Engineer: The target is molybdopterin synthase sulfur carrier subunit from Aquificota, possibly one domain of it: MKVKVLYFSSLKDRIKKSQEVIDIKEKTTVGEFIKILKERYPELEKNFDNVMIAVNEEYASSDQVLKEGDTVAIIPPVSGG

The starting antibody Fv: VH: QVQLQQPGTDLVKPGASVKLSCKASGYSSTFVVIHWVKQRPGQGLEWIGNIWMDIGYSNQNEKFKNKATLTVDKSSSTAYMHLSSLTSEDSAVYYCAISVKKQKYWGQGTTLTVSS VL: DIVMTQSQKFMSTSVGDRVSVTCKASQNVVNFFAWYQQKPGQSPKALIYSANKRSSGVPDRFTGSGSGTDFTLTISDVQSEDLTEYFCEQSLSEPSTFGGGTKLEIK

Here is the predicted structure of the unmutated complex.
């Protein structure tokens, strides 16, 4: 199944893409998807440890199962609070 | 219910700049994405770009990279589009639309007229 | 850019009929695809998102189908208020792009 991933700020700059489509197995969780991204970009492993994940504009837990056509936003920490 | 408020019209002279606004209300999602779309008769609908209200990150159609600048004011839930160096080709209806849980809600649009 | 083609600019139909509006994408857009309705002087209204999911408040007579490159909006039991213009959109790749529109007309 296919999902779209969005990259922001430092991740976007280092990956050189704002977005991409990734083919994954059905019933892949958000946590498993992050592992796939770490394998795809091993130089960014620690960057992917420190992100918030949104699926279709909502916060997602690592246990959430992804669906065909989901948009997964990888949001690095922003300063402030 | 989700609502987007845009000014109805604006009349400006060639060479000027304008800042169009889009105030969003009635949403409850954590992240809000505001899209901007241009509509001219005979040109159809053109996506200008989007902006994530919560983080201020934007993406733009390369066609508009030197024409439009997208910003947000999170405290007022308002997105802005600044259009510079206006020509008659910028005369159009400009819509904002909000993406919430994959669904799009459209504002009523601002009719911009660029005329000497 | 991904080109969205609505090959029929005008379609004639009657109240009570079943009509299908088609849209072809120049590349596979998966299900990152939507249908909109636009009445004269009004903003677009979302009908279908994710290729086949009906937006909130949209009557059951509107059905989206297809995936990849070939998409169809079907209107069963056409009503007089449905005799207006319909646009497709892909949102897989930036820039998002729209079809040229299809106007449904009486008769």
């Amino acid at each position: 199944m296919k999902v779209k991933v969005l990259y922001f700020s430092s991740l976007k700059d280092r990956i050189k893409k704002s977005q991409e489509v990734i083919d994954i197995k059905e019933k892949t969780t958000v946590g498993e998807f992050i592992k796939i991204l770490k394998e795809r970009y091993p130089e960014l492993e620690k960057n992917f440890d420190n992100v918030m994940i949104a699926v279709n504009e909502e916060y997602a837990s690592s246990d959430q199962v992804l669906k065909e056509g989901d948009t997964v936003a990888i949001i690095p920490p922003v300063s402030g609070g | 219910q989700v609502q987007l408020q845009q000014p109805g019209t604006d009349l400006v002279k060639p060479g000027a700049s304008v800042k169009l606004s889009c105030k969003a209300s009635g949403y409850s999602s954590t992240f809000v994405v505001i899209h901007w779309v241009k509509q001219r008769p005979g040109q159809g609908l053109e996506w200008i770009g989007n902006i994530w209200m919560d983080i201020g990150y934007s993406n733009q159609n390369e066609k508009f990279k030197n024409k439009a600048t997208l910003t947000v004011d999170k405290s007022s839930s308002t997105a802005y589009m600044h259009l510079s160096s206006l020509t008659s080709e910028d005369s159009a209806v400009y819509y904002c639309a909000i993406s919430v849980k994959k669904q799009k809600y459209w504002g009523q649009g601002t009719t911009l007229t660029v005329s000497s | 850019d991904i080109v969205m083609t609505q090959s029929q600019k005008f379609m004639s139909t009657s109240v009570g009929d079943r009509v299908s509006v088609t849209c072809k994408a120049s590349q596979n857009v998966v299900n990152f695809f939507a249908w909109y309705q636009q009445k004269p002087g009004q903003s677009p209204k979302a009908l279908i998102y994710s290729a086949n999911k009906r937006s909130s408040g949209v009557p059951d007579r509107f059905t989206g189908s297809g995936s990849g490159t070939d998409f169809t909006l079907t209107i069963s039991d056409v009503q007089s208020e449905d005799l207006t213009e319909y646009f497709c959109e892909q949102s897989l790749s930036e820039p998002s792009t729209f079809g040229g529109g299809t106007k449904l007309e009486i008769k």

Where do they meet?

Analyst: Numbering runs sequentially along each chain. Heavy-chain Phe31 rests on target Ala54, Glu57, Tyr59 and Ile75, and heavy-chain Trp52 on target Leu6, Phe8 and Ala73. Heavy-chain Lys102 reaches target loop residues Asn56 and Gly69, while the light chain meets strands around target Lys4 and Val21. Every structure and binding effect here is a computational call, with nothing measured.

Engineer: True or false: a candidate with heavy-chain F31L and Y57R plus light-chain S93G and E94G would outperform the start.

Analyst: False, it is predicted to underperform badly. No reliable pose emerges. Rings that contact the target disappear from CDR-H1 and CDR-H2, and two glycines may loosen CDR-L3, but the causes can't be separated.

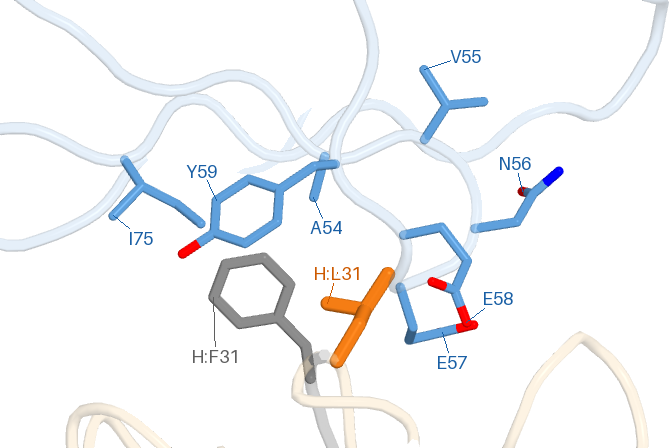
Heavy-chain F31L overlaid on the earlier pose near target Ala54 and Ile75, with the old side chain gray, the new orange and target residues blue. The close-ups each come from a single predicted structure, whose polar contacts are dashed; a bond that most other predictions lack is treated as absent in the text.

Engineer: What's the verdict on light-chain N31D and L92N?

Analyst: Neutral, with predicted binding about unchanged. The pose shifts. In CDR-L1, Asp31 forms a salt bridge with target Lys4, while CDR-L3 Asn92 loses leucine's packing on target Val21 and its backbone hydrogen bond to Gln19. These may offset each other. The start remains the parent sequence.

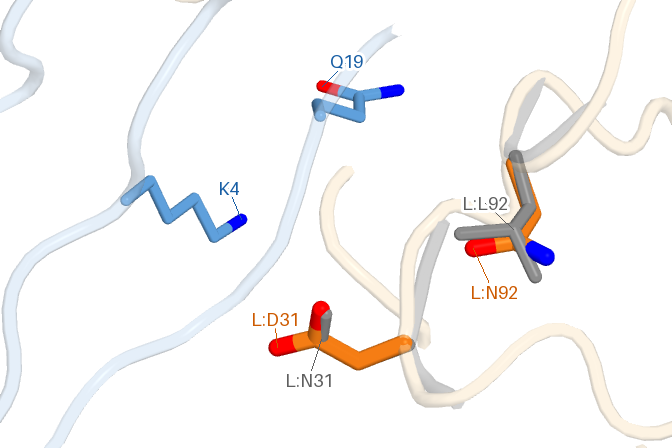
Light-chain L92N and N31D near target Lys4 and Gln19, with the old binder overlaid on the new pose.

Engineer: Tell me if light-chain V30Y and F32Q compromise binding.

Analyst: Yes, predicted binding is compromised. Light-chain Tyr30 keeps target Lys2 and adds Val21, but Gln32 only grazes target Lys4 and Gly69, where phenylalanine packs. A polar amide probably covers lysine's hydrocarbon stem less well.

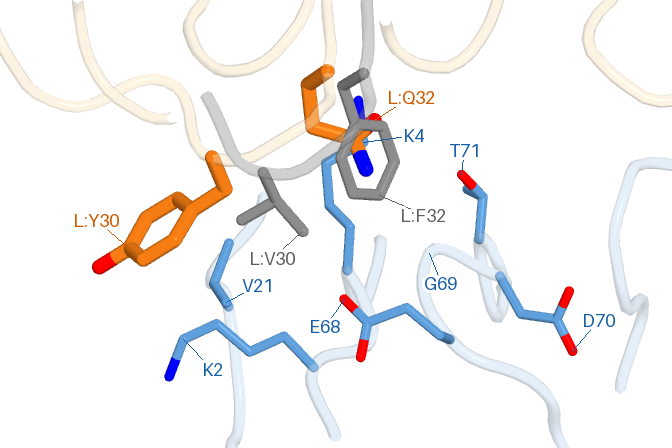
Light-chain F32Q and V30Y beside target Lys2, Lys4, Val21 and Gly69.

Engineer: Could heavy-chain F31Y, W52F, N59L and S99A weaken the interaction?

Analyst: Yes, they likely weaken it. Heavy-chain Tyr31 keeps the packing but loses the backbone hydrogen bond to target Glu57. The smaller heavy-chain Phe52 holds target Phe8 while releasing Leu6 and Ala73, possibly leaving nonpolar surface uncovered. The other two positions remain marginal.

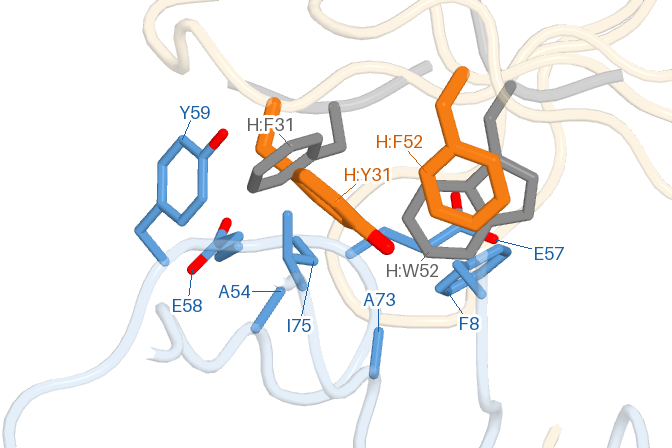
Heavy-chain F31Y and W52F near target Phe8, Glu57 and Ala73.

Engineer: Tell me what heavy-chain T30N, F31W and K101Y with light-chain S93H do to affinity.

Analyst: They lower predicted affinity. Heavy-chain Trp31 merely brushes target Glu57, abandoning phenylalanine's patch, perhaps because of its bulk. Heavy-chain Asn30 trades packing on target Tyr59 for a backbone hydrogen bond, and heavy-chain Tyr101 gains one to target Glu58. Light-chain His93 stays peripheral.

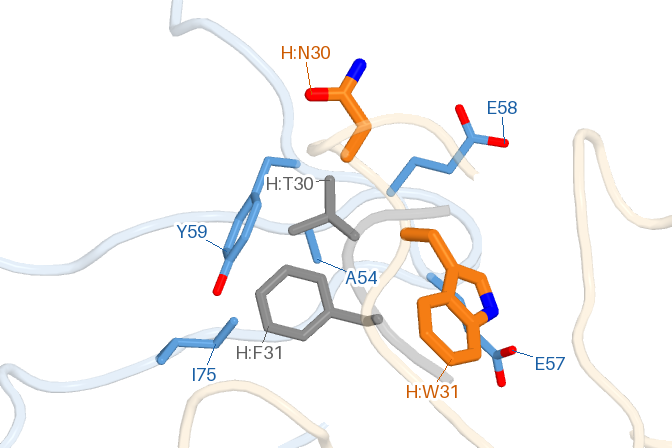
Heavy-chain F31W and T30N near target Glu57, Tyr59 and Ile75.

Engineer: True or false: heavy-chain F31R with light-chain F32L would beat the parent sequence.

Analyst: False, they roughly tie in the prediction. Heavy-chain Arg31 leaves target Ala54 and Ile75 but packs against and hydrogen-bonds to Tyr59. Light-chain Leu32 retains only target Gly69. Heavy-chain His35 and Trp52 pick up target Glu57 and Ala54 respectively, which may help compensate.

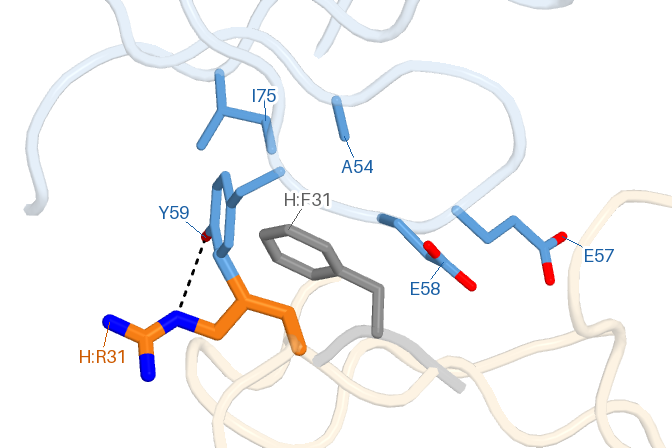
Heavy-chain F31R near target Ala54, Tyr59 and Ile75.

Engineer: What's the verdict on heavy-chain T30I and F31D?

Analyst: Unfavourable, with weaker predicted binding. Both new residues pack on target Tyr59, but heavy-chain Asp31 loses phenylalanine's other contacts. A short acid plausibly suits neither the nonpolar patch nor nearby target Glu57 and Glu58.

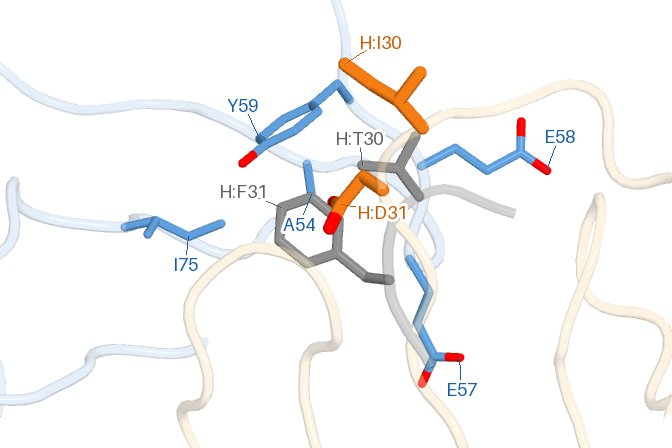
Heavy-chain F31D and T30I near target Glu57, Glu58 and Tyr59.

Engineer: Do heavy-chain S29G and V33I with light-chain F32A and S91G compromise binding?

Analyst: Yes, predicted binding is severely compromised. Light-chain Ala32 no longer reaches target Lys4 or Gly69, the clearest loss. Light-chain Gly91 preserves the backbone hydrogen bond to target Lys4, heavy-chain Ile33 still meets target Glu57, and heavy-chain Gly29 loses only glancing contacts. Added glycine flexibility may also hurt.

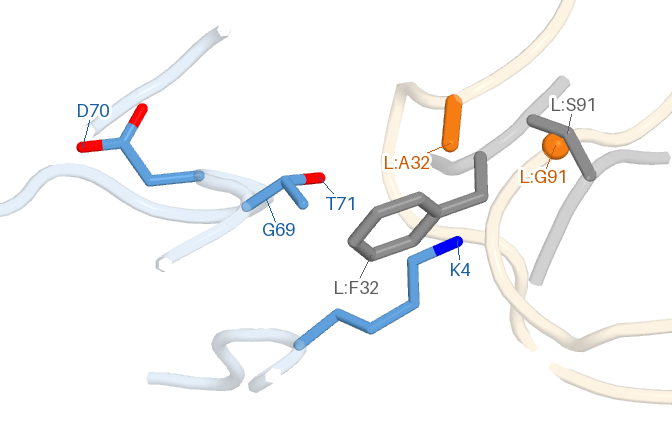
Light-chain F32A and S91G near target Lys4 and Gly69.

Engineer: Could heavy-chain S29R and K102R weaken the interaction?

Analyst: Unlikely; it should stay similar. In CDR-H3, Arg102 preserves lysine's packing on target Asn56 and hydrogen bond to the Gly69 backbone, as suits another long, positive donor. Heavy-chain Arg29, like serine, only skims the target.

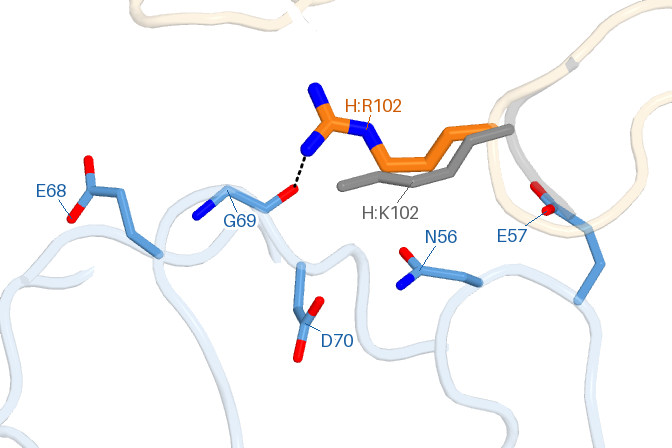
Heavy-chain K102R beside target Asn56 and Gly69.

Engineer: What do heavy-chain S29N and F31M do to affinity?

Analyst: They leave predicted affinity about unchanged. Heavy-chain Met31 loses target Ala54 but retains Glu57, Tyr59, Ile75 and the backbone hydrogen bond, suggesting a flexible nonpolar chain can substitute for the ring. Heavy-chain Asn29 remains marginal.

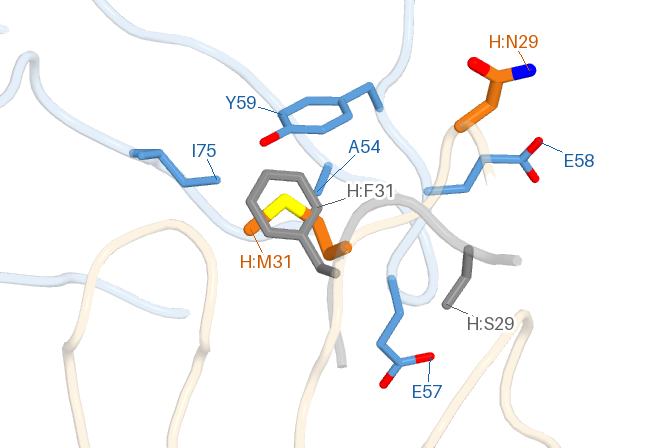
Heavy-chain F31M and S29N near target Glu57, Tyr59 and Ile75.

Engineer: True or false: heavy-chain F31N with K102G would outperform the parent sequence.

Analyst: False, it is expected to underperform. Heavy-chain Asn31 keeps only target Tyr59, and heavy-chain Gly102, lacking a side chain, lets go of target Asn56 and Gly69. Either loss could matter.

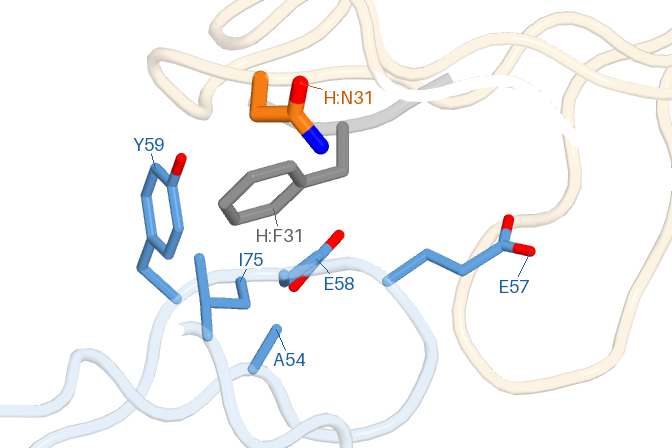
Heavy-chain F31N near target Ala54, Tyr59 and Ile75.

Engineer: What's the verdict on heavy-chain T30P and light-chain S91D?

Analyst: Favourable: predicted binding improves, and this candidate becomes the parent sequence. Heavy-chain Pro30 still packs on target Tyr59, and light-chain Asp91 keeps the backbone hydrogen bond to target Lys4. Heavy-chain Ser29 and Lys101 gain hydrogen bonds to the backbone of target Glu57 and Asn56 respectively. Proline may stiffen CDR-H1 and aspartate may complement the lysine's charge, but neither replacement is isolated.

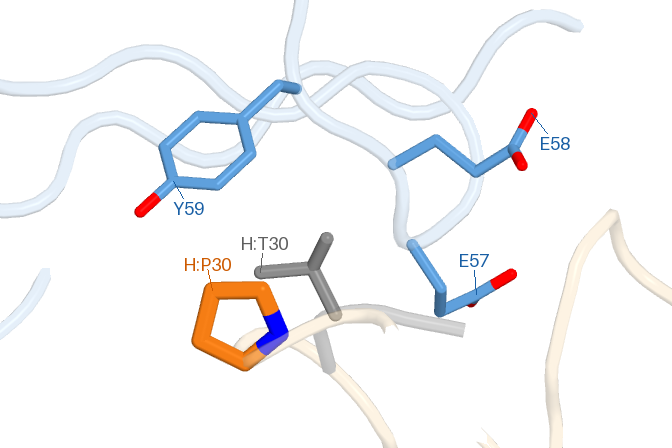
Heavy-chain T30P beside target Glu57, Glu58 and Tyr59.

Engineer: Tell me if heavy-chain K102L and light-chain E94F compromise binding.

Analyst: Yes, predicted binding falls sharply. Heavy-chain Leu102 packs on target Asn56, but its side chain cannot hydrogen-bond to the Gly69 backbone. Light-chain Phe94 gains packing on target Gln19, while light-chain Leu92 loses its hydrogen bond there. Extra hydrophobicity seems a poor trade for these polar links.

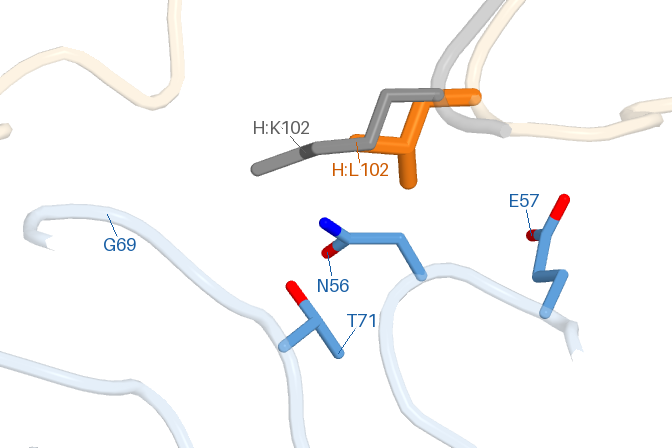
Heavy-chain K102L near target Asn56 and Gly69.

Engineer: Could light-chain F32A and L92E weaken the interaction?

Analyst: Yes, they likely weaken it greatly. No dependable pose remains to inspect. They remove the ring covering target Lys4 and Gly69 and put a charge where leucine meets target Val21, plausibly undermining the light chain's hold.

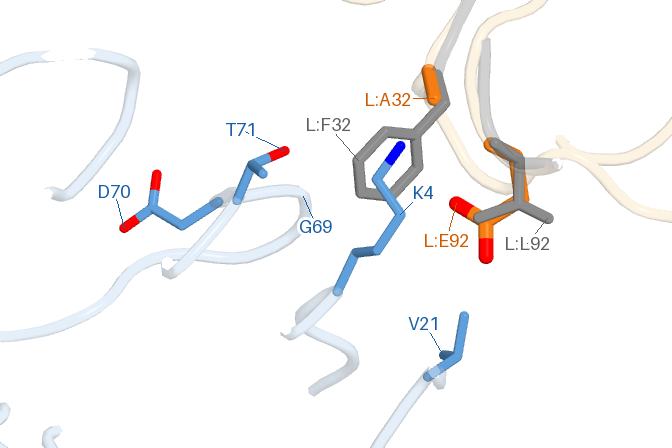
Light-chain L92E and F32A overlaid on the earlier pose near target Lys4, Val21 and Gly69.

Engineer: What do heavy-chain F31W and W52M do to affinity?

Analyst: They lower predicted affinity steeply. Heavy-chain Trp31 keeps most of phenylalanine's contacts this time. Heavy-chain Met52 retains target Phe8 but drops Leu6 and Ala73, and heavy-chain Ile55 leaves target Ile75. Losing the CDR-H2 aromatic may matter, though the contacts don't fully explain the drop.

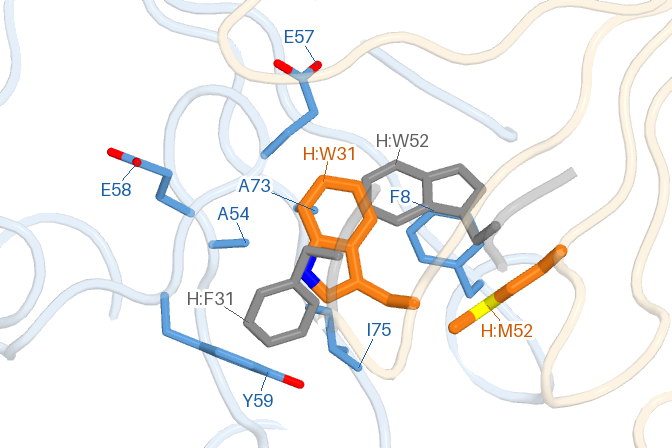
Heavy-chain F31W and W52M near target Phe8, Ala73 and Ile75.

Engineer: True or false: heavy-chain W52Y and Y57E with light-chain V29I and N31V would outperform the parent sequence.

Analyst: True, it is predicted to outperform it, and becomes the new parent sequence. Heavy-chain Glu57 keeps tyrosine's packing on target Phe8 and adds hydrogen bonds to Ser9, including its backbone, a natural role for a carboxylate. Heavy-chain Tyr52 also gives up target Leu6 and Ala73, but heavy-chain Phe31 moves from target Tyr59 onto Phe8 and Ala73, perhaps filling the gap. Light-chain Val31 packs on target Glu68, which asparagine only grazes, and light-chain Ile29 makes no lasting contact. The credit belongs to the set.

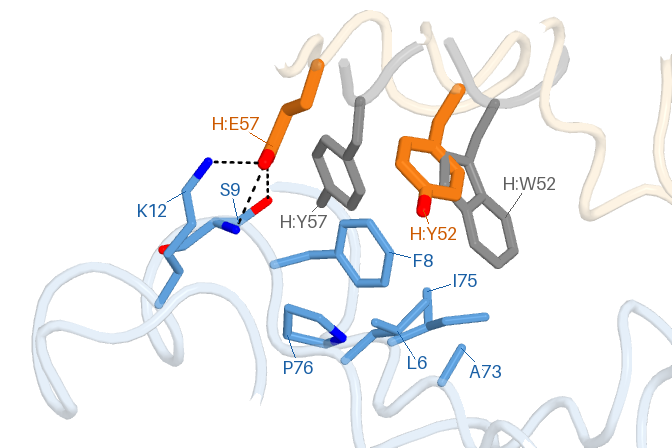
Heavy-chain Y57E and W52Y near target Leu6, Phe8, Ser9 and Ala73.

Engineer: What's the verdict on heavy-chain F31N, V100I and K102S with light-chain S93D?

Analyst: Unfavourable, with much weaker predicted binding. Heavy-chain Asn31 keeps target Ile75 but loses Phe8, Ala54 and Ala73. Heavy-chain Ser102 hydrogen-bonds to target Asn56, yet appears too short for lysine's bonds to target Gly69 and Thr71. The other two replacements hardly touch the target.

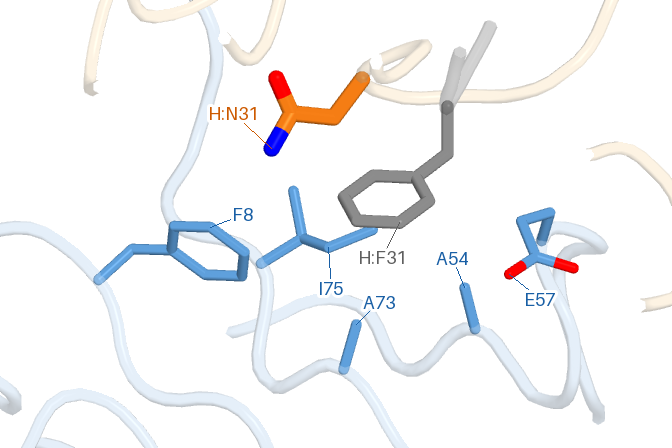
Heavy-chain F31N near target Phe8, Ala54, Ala73 and Ile75.

Engineer: Do heavy-chain K101H and light-chain L92V compromise binding?

Analyst: Yes, predicted binding is compromised. Heavy-chain His101, probably uncharged, exchanges a salt bridge with target Glu58 for a hydrogen bond and loses the backbone pairing with target Asn56. The shorter light-chain Val92 keeps its bond to target Gln19 but misses Val21.

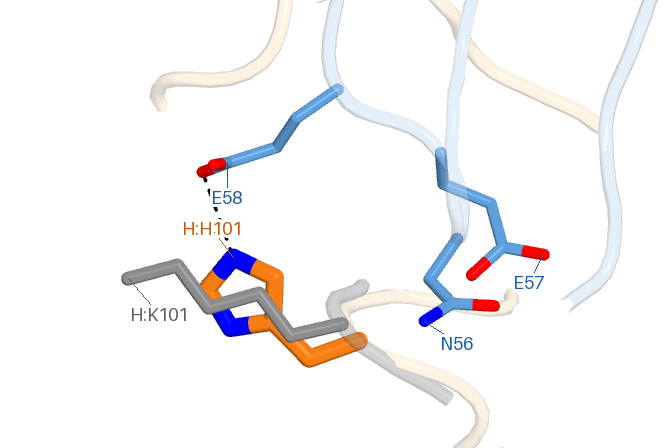
Heavy-chain K101H beside target Asn56, Glu57 and Glu58.

Engineer: Which design is best overall?

Analyst: The one carrying heavy-chain T30P, W52Y and Y57E with light-chain V29I, N31V and S91D. It is predicted to bind far better than the start, with a confidently modelled interface.

Its sequence: VH: QVQLQQPGTDLVKPGASVKLSCKASGYSSPFVVIHWVKQRPGQGLEWIGNIYMDIGESNQNEKFKNKATLTVDKSSSTAYMHLSSLTSEDSAVYYCAISVKKQKYWGQGTTLTVSS VL: DIVMTQSQKFMSTSVGDRVSVTCKASQNIVVFFAWYQQKPGQSPKALIYSANKRSSGVPDRFTGSGSGTDFTLTISDVQSEDLTEYFCEQDLSEPSTFGGGTKLEIK

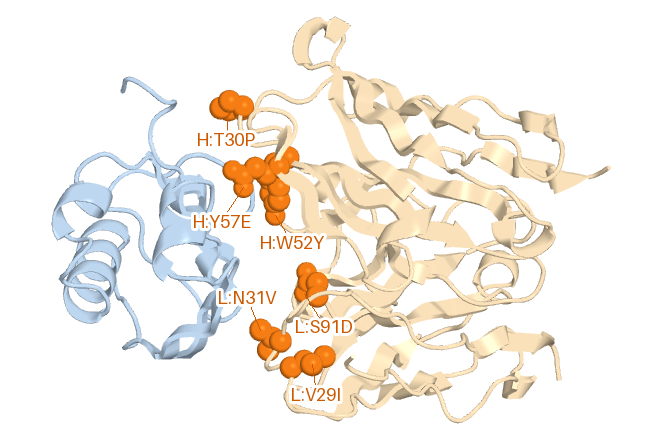
The final complex, with the target pale blue, the binder pale orange and side chains differing from the start as orange spheres.

Engineer: What does this target want from a binder?

Analyst: The predictions favor nonpolar cover over target Phe8, Ala54, Ala73 and Ile75, supplied by heavy-chain Phe31, with heavy-chain Tyr52 and Ile55 joining it on Phe8. Candidates with methionine or arginine at heavy-chain 31 tie in the starting setting, while those with tryptophan or short polar residues fare worse.

Around that patch, they favor heavy-chain Pro30 against target Tyr59, heavy-chain Glu57 bonding to target Ser9, and long positive side chains at heavy-chain 101 and 102, reaching target Glu58 and Gly69 respectively. On the strand side, they favor a sizeable hydrophobe at light-chain 32 and light-chain Asp91 by target Lys4, light-chain Val31 on target Glu68, and light-chain Leu92 on target Val21.

Avoid shortening heavy-chain Lys102 or removing its charge, and avoid alanine or glutamine at light-chain 32. Since every candidate combines replacements, these single-position preferences remain inferences.